Designing a minibinder for a bacterial Roadblock/LAMTOR2 domain-containing protein

The starting design is an 82-residue minibinder that lays its first helix across the target's helices and pairs a strand with the target's sheet. All structures and binding effects here are computational predictions, with no experiments behind them.

Target sequence: MADINDICSEIVRNVDGALGCAVVDLNSGLLLGVSHNVPYFTQSYLDAVAAAAVDMFRGRTVTAVEDMISNMRGSPKKHMIKEVQMTTDNTMHFMIVLPDKPNSLVVLVTSKKVNLGMGWSSLRMALPKLNPLCP

Starting binder: MSDEEFEERIREALREALEGLAERLAEFDEDIELVLVFKYDDDDDEIEGPARARTSDLEAMVDGFFDAVMKILRAAEDDDDN

The two are predicted to dock like this:
């Protein structure tokens, strides 16, 4: 049975231009699994990526929006952000929340030359494999 | 509350969150363009956040996110009325 690290490694191998893949616990900001093929993915770098992801998916920005929508609807709306795409000068980041595990986030980092469809497709195909392994 | 007060509260929340995000991303020592794709429930409507906001230009990030938030709120009002 593959573990989370094995599935991350599979994603990295299957996407041309992939640099790394990780699964983040949005409650704690800790990595549940990781695979990468570049030496500059230090623990400090990975921690910064995870912290940024937590802020984007559960931070004050999205919480403020959710609170406003909830007030307008008269009923709670939470965890509305499902996917984020982040671009730097050199990298593309694909982030998606597991459908049945709302506090588990998959992050794929690639070069800018990546086929965007392949990046998203590879992540989406991995979700059923990750779902039973994540909390 | 007035429309202006409501919008200012949104901008204050966005500014605080985006300052924190920019500080974390500064460790990459790269200029970062942040593009957010929101999937709000099951609709097909994708709303991109600040399309070309750099982490070194906080107010541009705030403006882009604010525009995205207002689009989400308008879309949510239409859904809520059904």
């Amino acid at each position: 049975m593959a573990d989370i690290n094995d599935i991350c490694s599979e994603i990295v191998r299957n996407v041309d231009g992939a640099l790394g893949c990780a699964v983040v616990d949005l409650n704690s900001g800790l990595l549940l699994g990781v695979s990468h093929n570049v030496p500059y993915f230090t623990q400090s770098y990975l921690d910064a990526v995870a912290a940024a992801a937590v802020d984007m998916f559960r931070g004050r920005t999205v919480t403020a929006v959710e609170d406003m929508i909830s007030n307008m609807r008269g009923s709670p709306k939470k965890h509305m952000i499902k996917e984020v795409q982040m671009t730097t000068d050199n990298t593309m980041h694909f982030m998606i929340v597991l459908p049945d595990k709302p506090n588990s986030l998959v992050v794929l980092v690639t070069s800018k030359k990546v086929n965007l469809g392949m990046g998203w497709s590879s992540l989406r195909m991995a979700l059923p494999k990750l779902n039973p392994l994540c909390p | 509350m007035s429309d202006e007060e409501f919008e200012e509260r949104i901008r204050e929340a966005l500014r605080e969150a985006l300052e924190g995000l920019a500080e974390r991303l500064a460790e990459f020592d790269e200029d970062i363009e942040l593009v957010l794709v929101f999937k709000y429930d099951d609709d097909d409507d994708e709303i991109e956040g600040p399309a070309r906001a750099r982490t070194s230009d906080l107010e541009a990030m705030v403006d882009g996110f604010f525009d995205a938030v207002m689009k989400i709120l308008r879309a949510a009002e239409d859904d809520d009325d059904n």

Binder Phe28 rests on target Tyr45, Ala48 and Val49, while binder Leu25 and Leu34 meet target Met86. The binder's second helix touches target Val65 and Ile69. Each trial changes the baseline, the best design so far. Residues belong to the binder unless marked as the target's.

Problem 1. Is A17F + G20H + R24K bad news for binding?

Solution. No, predicted binding rises sharply. In the first helix, Ala17 touched target Arg60 and Thr61; Phe17 reaches target Thr61, Val62 and Ile81, plausibly filling a hydrophobic space. His20 hydrogen-bonds to target Asp55, where glycine made no steady contact, while Lys24 gives up arginine's salt bridge to that aspartate. The credit cannot be divided, and all three changes enter the baseline.

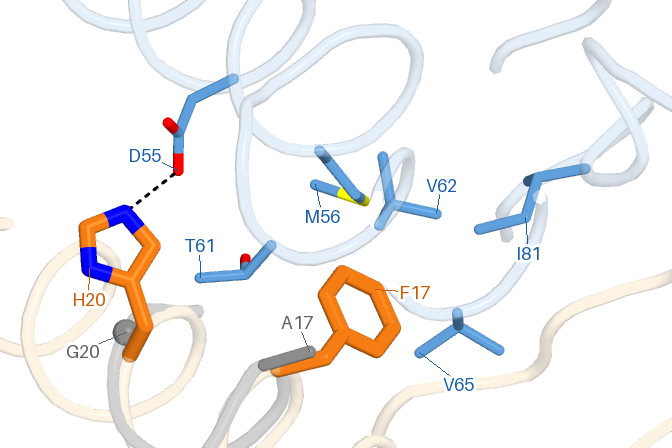
A17F and G20H near target Asp55, Thr61, Val62 and Ile81, with the old binder overlaid on the new pose, old side chains gray, new ones orange and target residues blue. Here and below, any dashes link polar atoms that lie close in one sampled model; a bond that most other predictions lack is treated as absent in the text.

Problem 2. True or false: V37F + K39Y would cost the binder some binding.

Solution. False; predicted binding is retained, and the baseline stays. Strand position 37 keeps its backbone hydrogen bonds to target Lys82 and Glu83, and loop position 39 keeps its bond to target Met80. Pairing through the backbone may explain the tolerance.

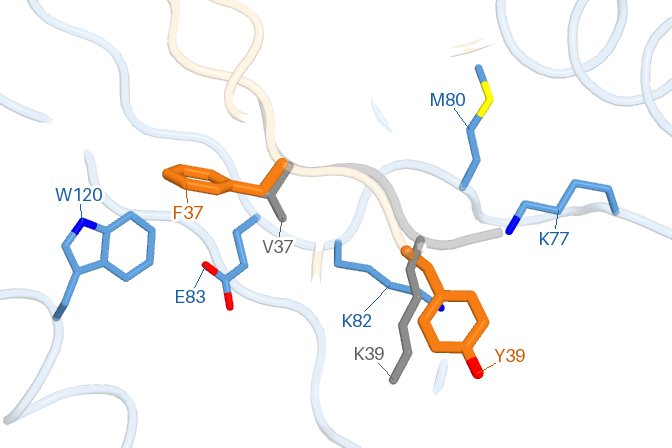
V37F and K39Y beside target Met80, Lys82 and Glu83.

Problem 3. Does R9F + L25W make this binder stickier?

Solution. No, it is predicted to be far less sticky, with no reliable placement on the target. In the first helix, Arg9 lay against target Met68 and Leu25 against target Met86. Tryptophan may be too bulky there, but either change could be responsible.

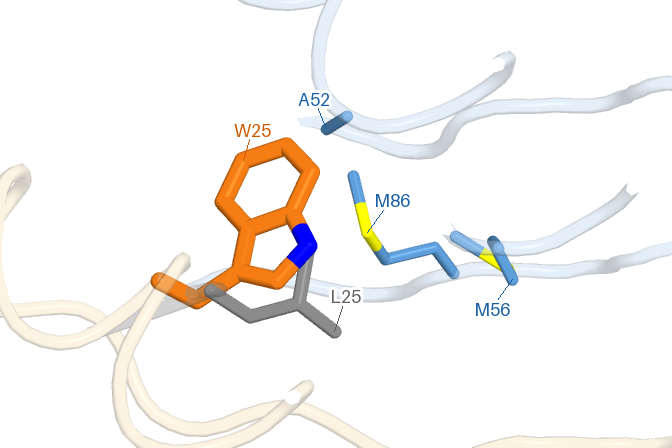
L25W near target Ala52, Met56 and Met86, with the variant overlaid on the earlier pose.

Problem 4. How does E16D + L34V + V69A compare with the baseline?

Solution. It probably underperforms by a wide margin, and its position is uncertain. Glu16 formed a salt bridge with target Arg60, Leu34 touched target Met86, and Val69 met target Ile69. Each replacement is shorter and may fall short of its partner.

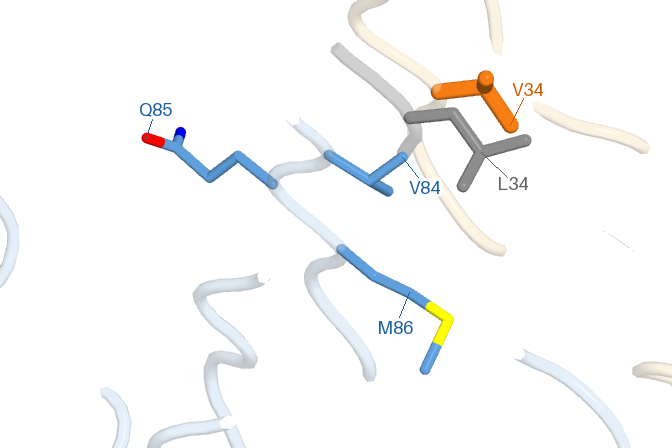
L34V near target Val84, Gln85 and Met86, with the variant overlaid on the earlier pose.

Problem 5. Is F28G + E33Q + D42K bad news for binding?

Solution. Yes, predicted binding suffers badly, and no dependable pose emerges. Glycine removes the ring that covered target Tyr45, Ala48, Val49 and Ala52. Lys42 reverses a loop charge that paired with target Lys82. Both are plausible causes; Glu33 bonded to target Thr87 through its backbone, which glutamine could also do.

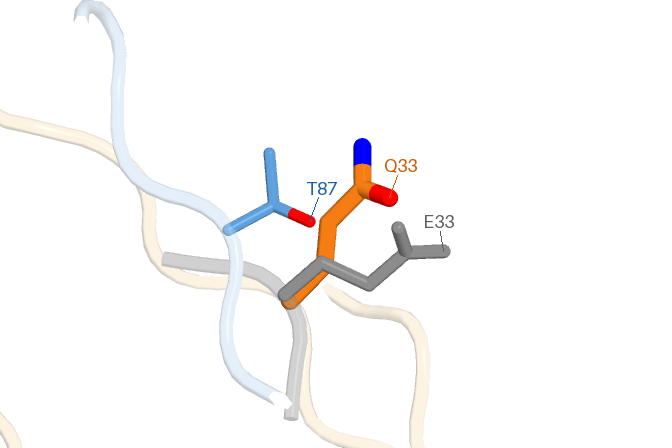
E33Q beside target Thr87.

Problem 6. True or false: F17A + H20P + F38I would cost the binder some binding.

Solution. True, much of the predicted binding is lost. Ala17 keeps target Thr61 but no longer reaches target Val62 or Ile81, and Ile38 only grazes that isoleucine, which Phe38 contacted. Pro20 loses the hydrogen bond to target Asp55 and may distort its helix.

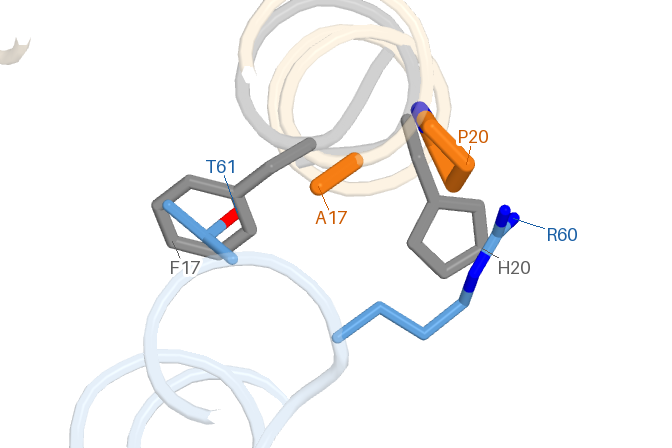
F17A and H20P near target Arg60 and Thr61, with the old binder overlaid on the new pose.

Problem 7. Does F28R + D31L + A76M make this binder stickier?

Solution. No, it is modelled as far less sticky. Of phenylalanine's partners, Arg28 keeps only target Tyr45, and a charge probably suits this nonpolar patch poorly. Leu31 gains target Met86 and Met76 gains target Ile69, without rescuing the design.

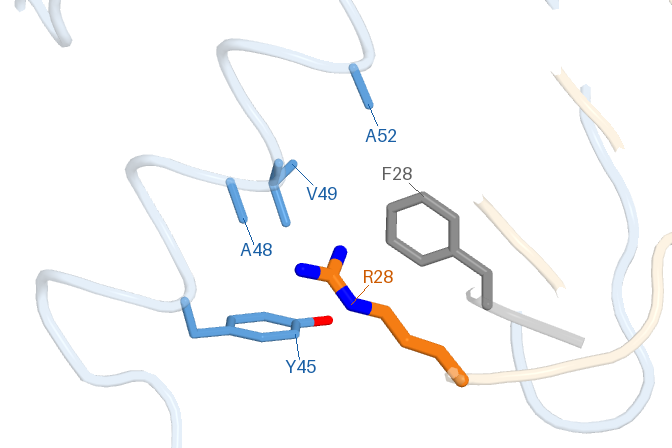
F28R near target Tyr45, Ala48, Val49 and Ala52.

Problem 8. How does L36I + Y40F compare with the baseline?

Solution. It probably outperforms it, and both changes carry forward. On the strand, Ile36 keeps target Val84 and adds target Ile81. In the loop, Phe40 gives up tyrosine's hydrogen bond to target Arg73 and settles against target Ile69 and Met80. Better hydrophobic packing may outweigh the lost bond.

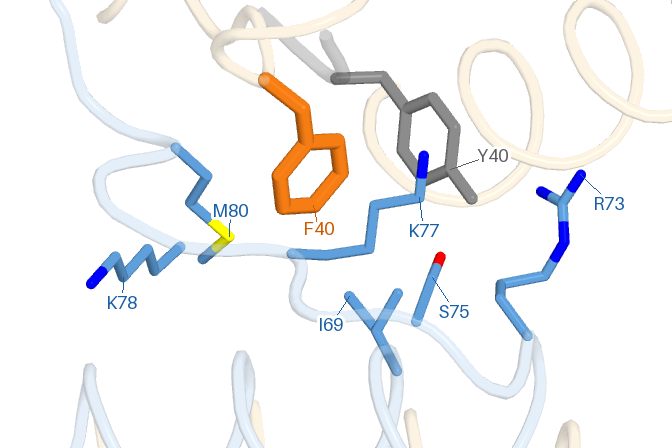
Y40F near target Ile69, Arg73 and Met80.

Problem 9. Is F6K + F17A bad news for binding?

Solution. Yes, computed binding drops steeply. Phe6, early in the first helix, touched target Met72, whereas Lys6 finds no lasting partner. Ala17 again loses target Val62 and Ile81. Both failures with F17A point toward the ring mattering, though neither tests it alone.

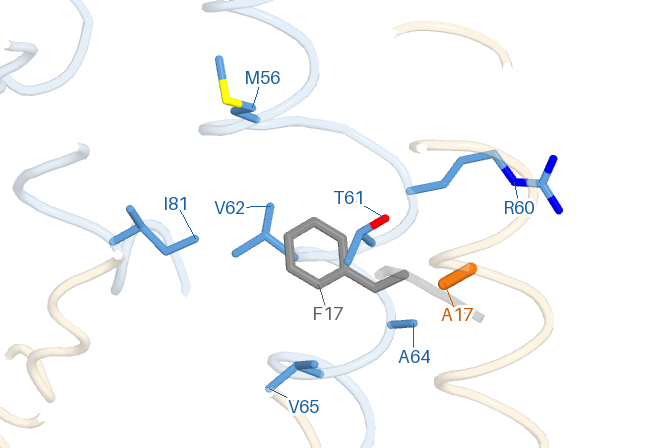
F17A near target Thr61, Val62 and Ile81.

Problem 10. True or false: L34H + K39Y would cost the binder some binding.

Solution. True, the predicted loss is large. His34 leaves target Met86 for target Thr87, and Tyr39 loses the backbone bond to target Met80. Since K39Y was tolerated in trial 2, the polar histidine is the likelier cause.

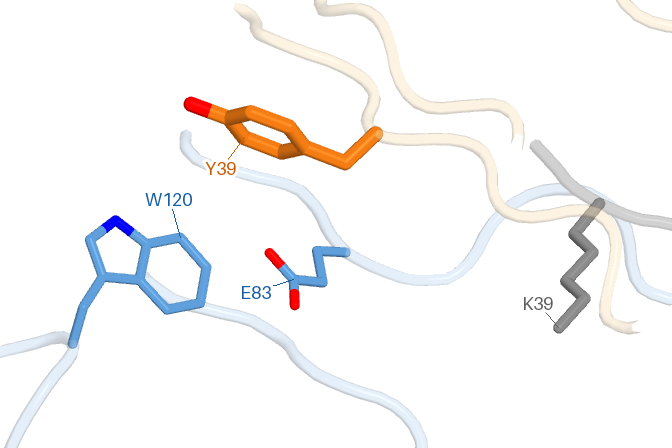
K39Y near target Glu83 and Trp120, with the old binder overlaid on the new pose.

Problem 11. Does L14V + E16T make this binder stickier?

Solution. No, it is predicted to be about equally sticky, so the baseline stands. Val14 touches target Val65 as leucine did, and position 16 only brushes target Thr61 with either side chain.

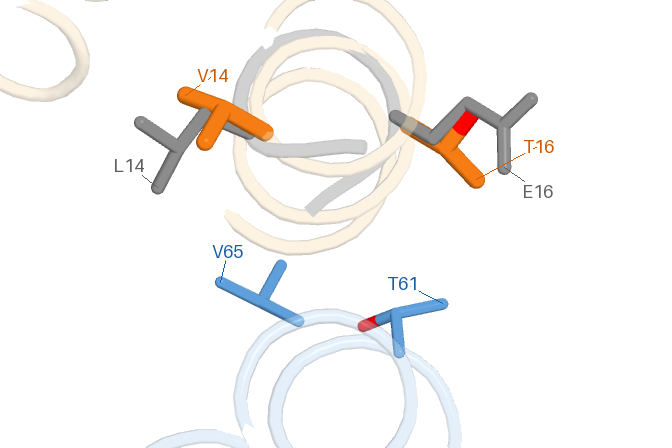
L14V and E16T near target Thr61 and Val65.

Problem 12. How does K24F + F28N compare with the baseline?

Solution. It probably underperforms heavily. Phe24, like lysine, hardly reaches the target, while Asn28 loses the whole patch around target Tyr45 and Val49. Glycine, arginine and asparagine at 28 have all accompanied large predicted losses, suggesting a need for hydrophobic bulk.

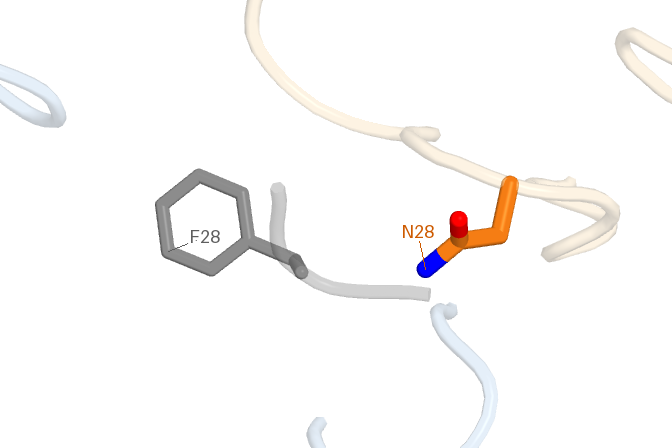
F28N, with the old binder overlaid on the new pose and no target residue near enough to draw.

Problem 13. Is F6K + D41P bad news for binding?

Solution. No, the prediction is neutral, and the baseline holds. Lys6 this time keeps phenylalanine's contact with target Met72. Pro41 skims target Lys78, where aspartate had no steady partner. Tolerance of F6K here suggests that F17A drove the loss in trial 9.

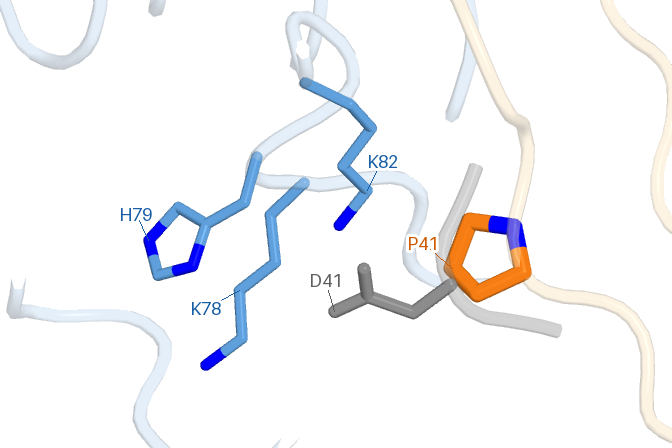
D41P near target Lys78, His79 and Lys82.

Problem 14. True or false: L25F + L73Q would cost the binder some binding.

Solution. True, predicted binding falls a long way. Phe25 keeps target Met86 and adds target Ala52 and Met56, yet the first helix loses contacts with target Val65, Met68 and Ile69. In the second helix, Gln73 trades target Ile69 for target Met72. Crowding by the ring or loss of hydrophobic Leu73 could be responsible.

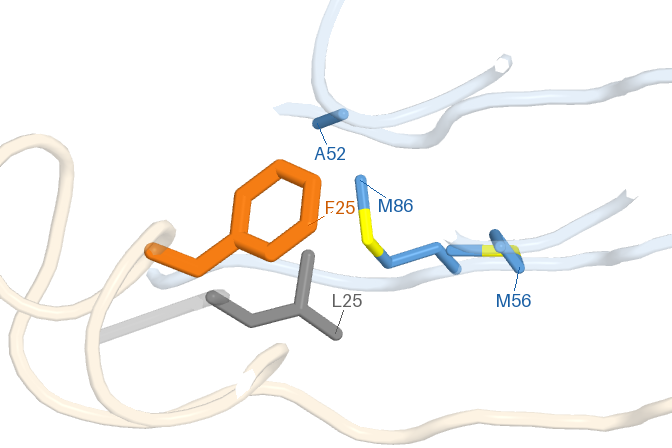
L25F near target Ala52, Met56 and Met86.

Problem 15. Does L25Y + E33S make this binder stickier?

Solution. No, it is expected to be less sticky. Tyr25 reaches the same target residues as Phe25, while Ser33 loses the backbone bond to target Thr87. Every aromatic tried at 25 has come with a predicted loss, hinting that leucine fits better, although none was tested alone.

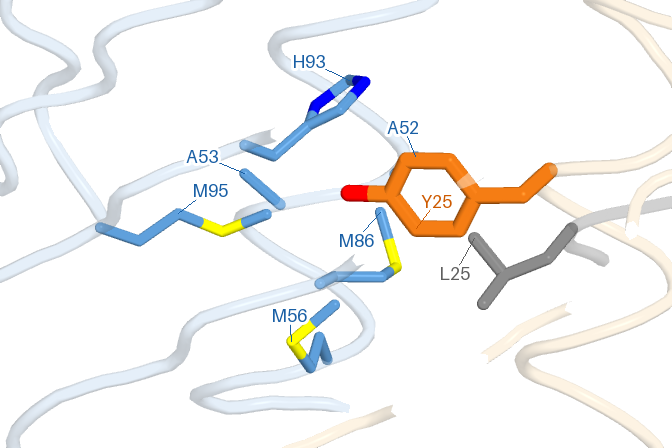
L25Y near target Ala52, Met56 and Met86.

Problem 16. How does L34Y + D43S compare with the baseline?

Solution. It probably underperforms by far. Tyr34 still touches target Met86, and loop position 43 has no steady contact before or after, so these contacts do not explain the drop. Alongside the valine and histidine results, it suggests that position 34 needs leucine's shape.

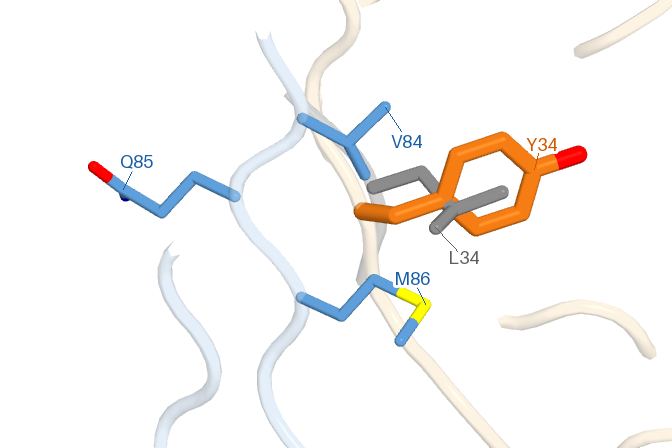
L34Y beside target Val84, Gln85 and Met86.

Problem 17. Is L14M + V35Y bad news for binding?

Solution. No, predicted binding rises greatly, and both changes join the baseline. Met14 keeps leucine's contact with target Val65. Tyr35 retains the backbone bond to target Gln85 and now also lies against that residue, perhaps steadying the paired strands. Loop residue Asp41 gains hydrogen bonds to target Lys78 and His79. Neither change can claim the gain alone.

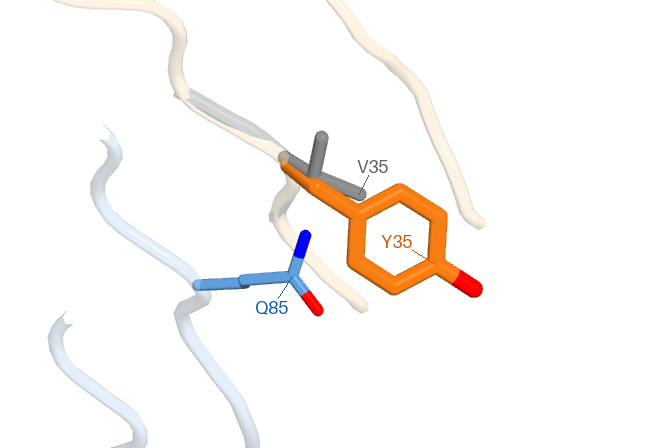
V35Y beside target Gln85.

Problem 18. True or false: K39E + L73V would cost the binder some binding.

Solution. True, predicted binding weakens. Glu39 keeps lysine's contacts with target Met80 and Lys82, and Val73 still touches target Ile69. However, Val73 loses a backbone hydrogen bond to target Arg73, and Asp41 loses its bonds to target Lys78 and His79, suggesting a shifted loop.

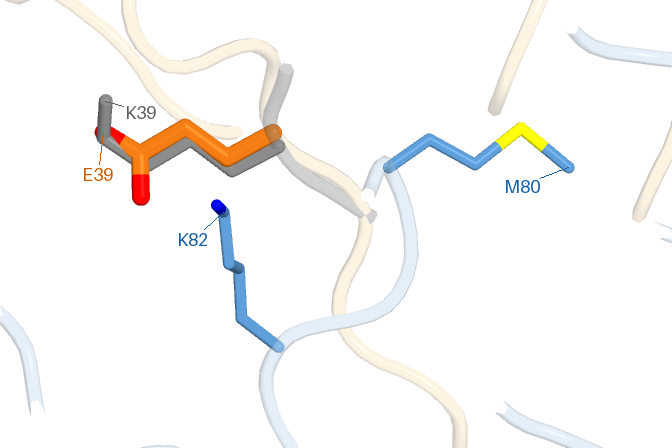
K39E near target Met80 and Lys82.

Problem 19. Does F6Q + R9D make this binder stickier?

Solution. No, it is modelled as about equally sticky, leaving the baseline unchanged. Gln6 still touches target Met72 and Asp9 target Met68, so this end of the helix appears to accept polar side chains.

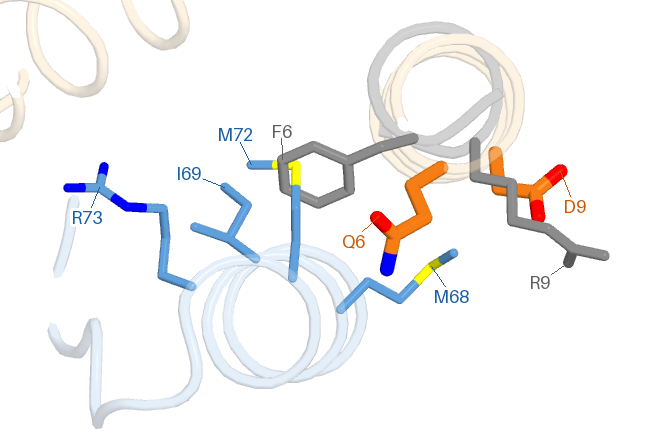
F6Q and R9D near target Met68 and Met72.

The best design comes from trial 17 and is predicted to bind far better than the start. It carries L14M + A17F + G20H + R24K + V35Y + L36I + Y40F.

Final binder: MSDEEFEERIREAMREFLEHLAEKLAEFDEDIELYIVFKFDDDDDEIEGPARARTSDLEAMVDGFFDAVMKILRAAEDDDDN

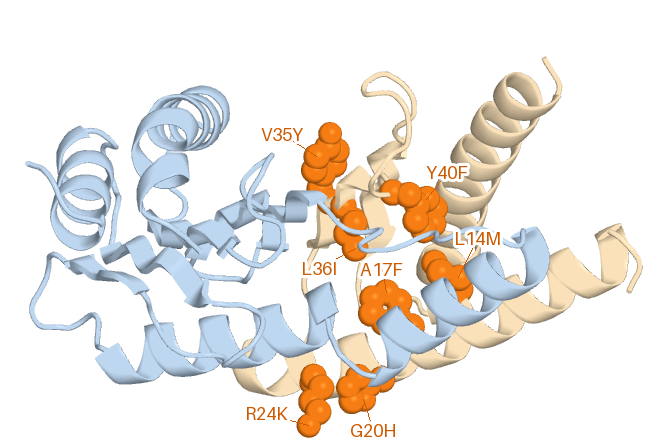
The final complex, with the target pale blue, the binder pale orange and side chains that differ from the start as orange spheres.

The predictions favor a hydrophobic helix face anchored by Phe17 against target Thr61, Val62 and Ile81, and by Phe28 against target Tyr45, Ala48, Val49 and Ala52, with His20 bonding to target Asp55. They favor leucines at 25 and 34 beside target Met86, and Leu73 on target Ile69. Along the target's strand, they favor intact backbone pairing, with Tyr35 on target Gln85, Ile36 on target Ile81 and Val84, and Phe40 on target Met80. Positions 6 and 9 look permissive.

Because changes came in groups, these preferences are inferences. The predictions argue against shrinking Phe17, making position 28 small or polar, placing aromatics at 25, replacing Leu34, or disturbing the loop beside target Lys78 and His79.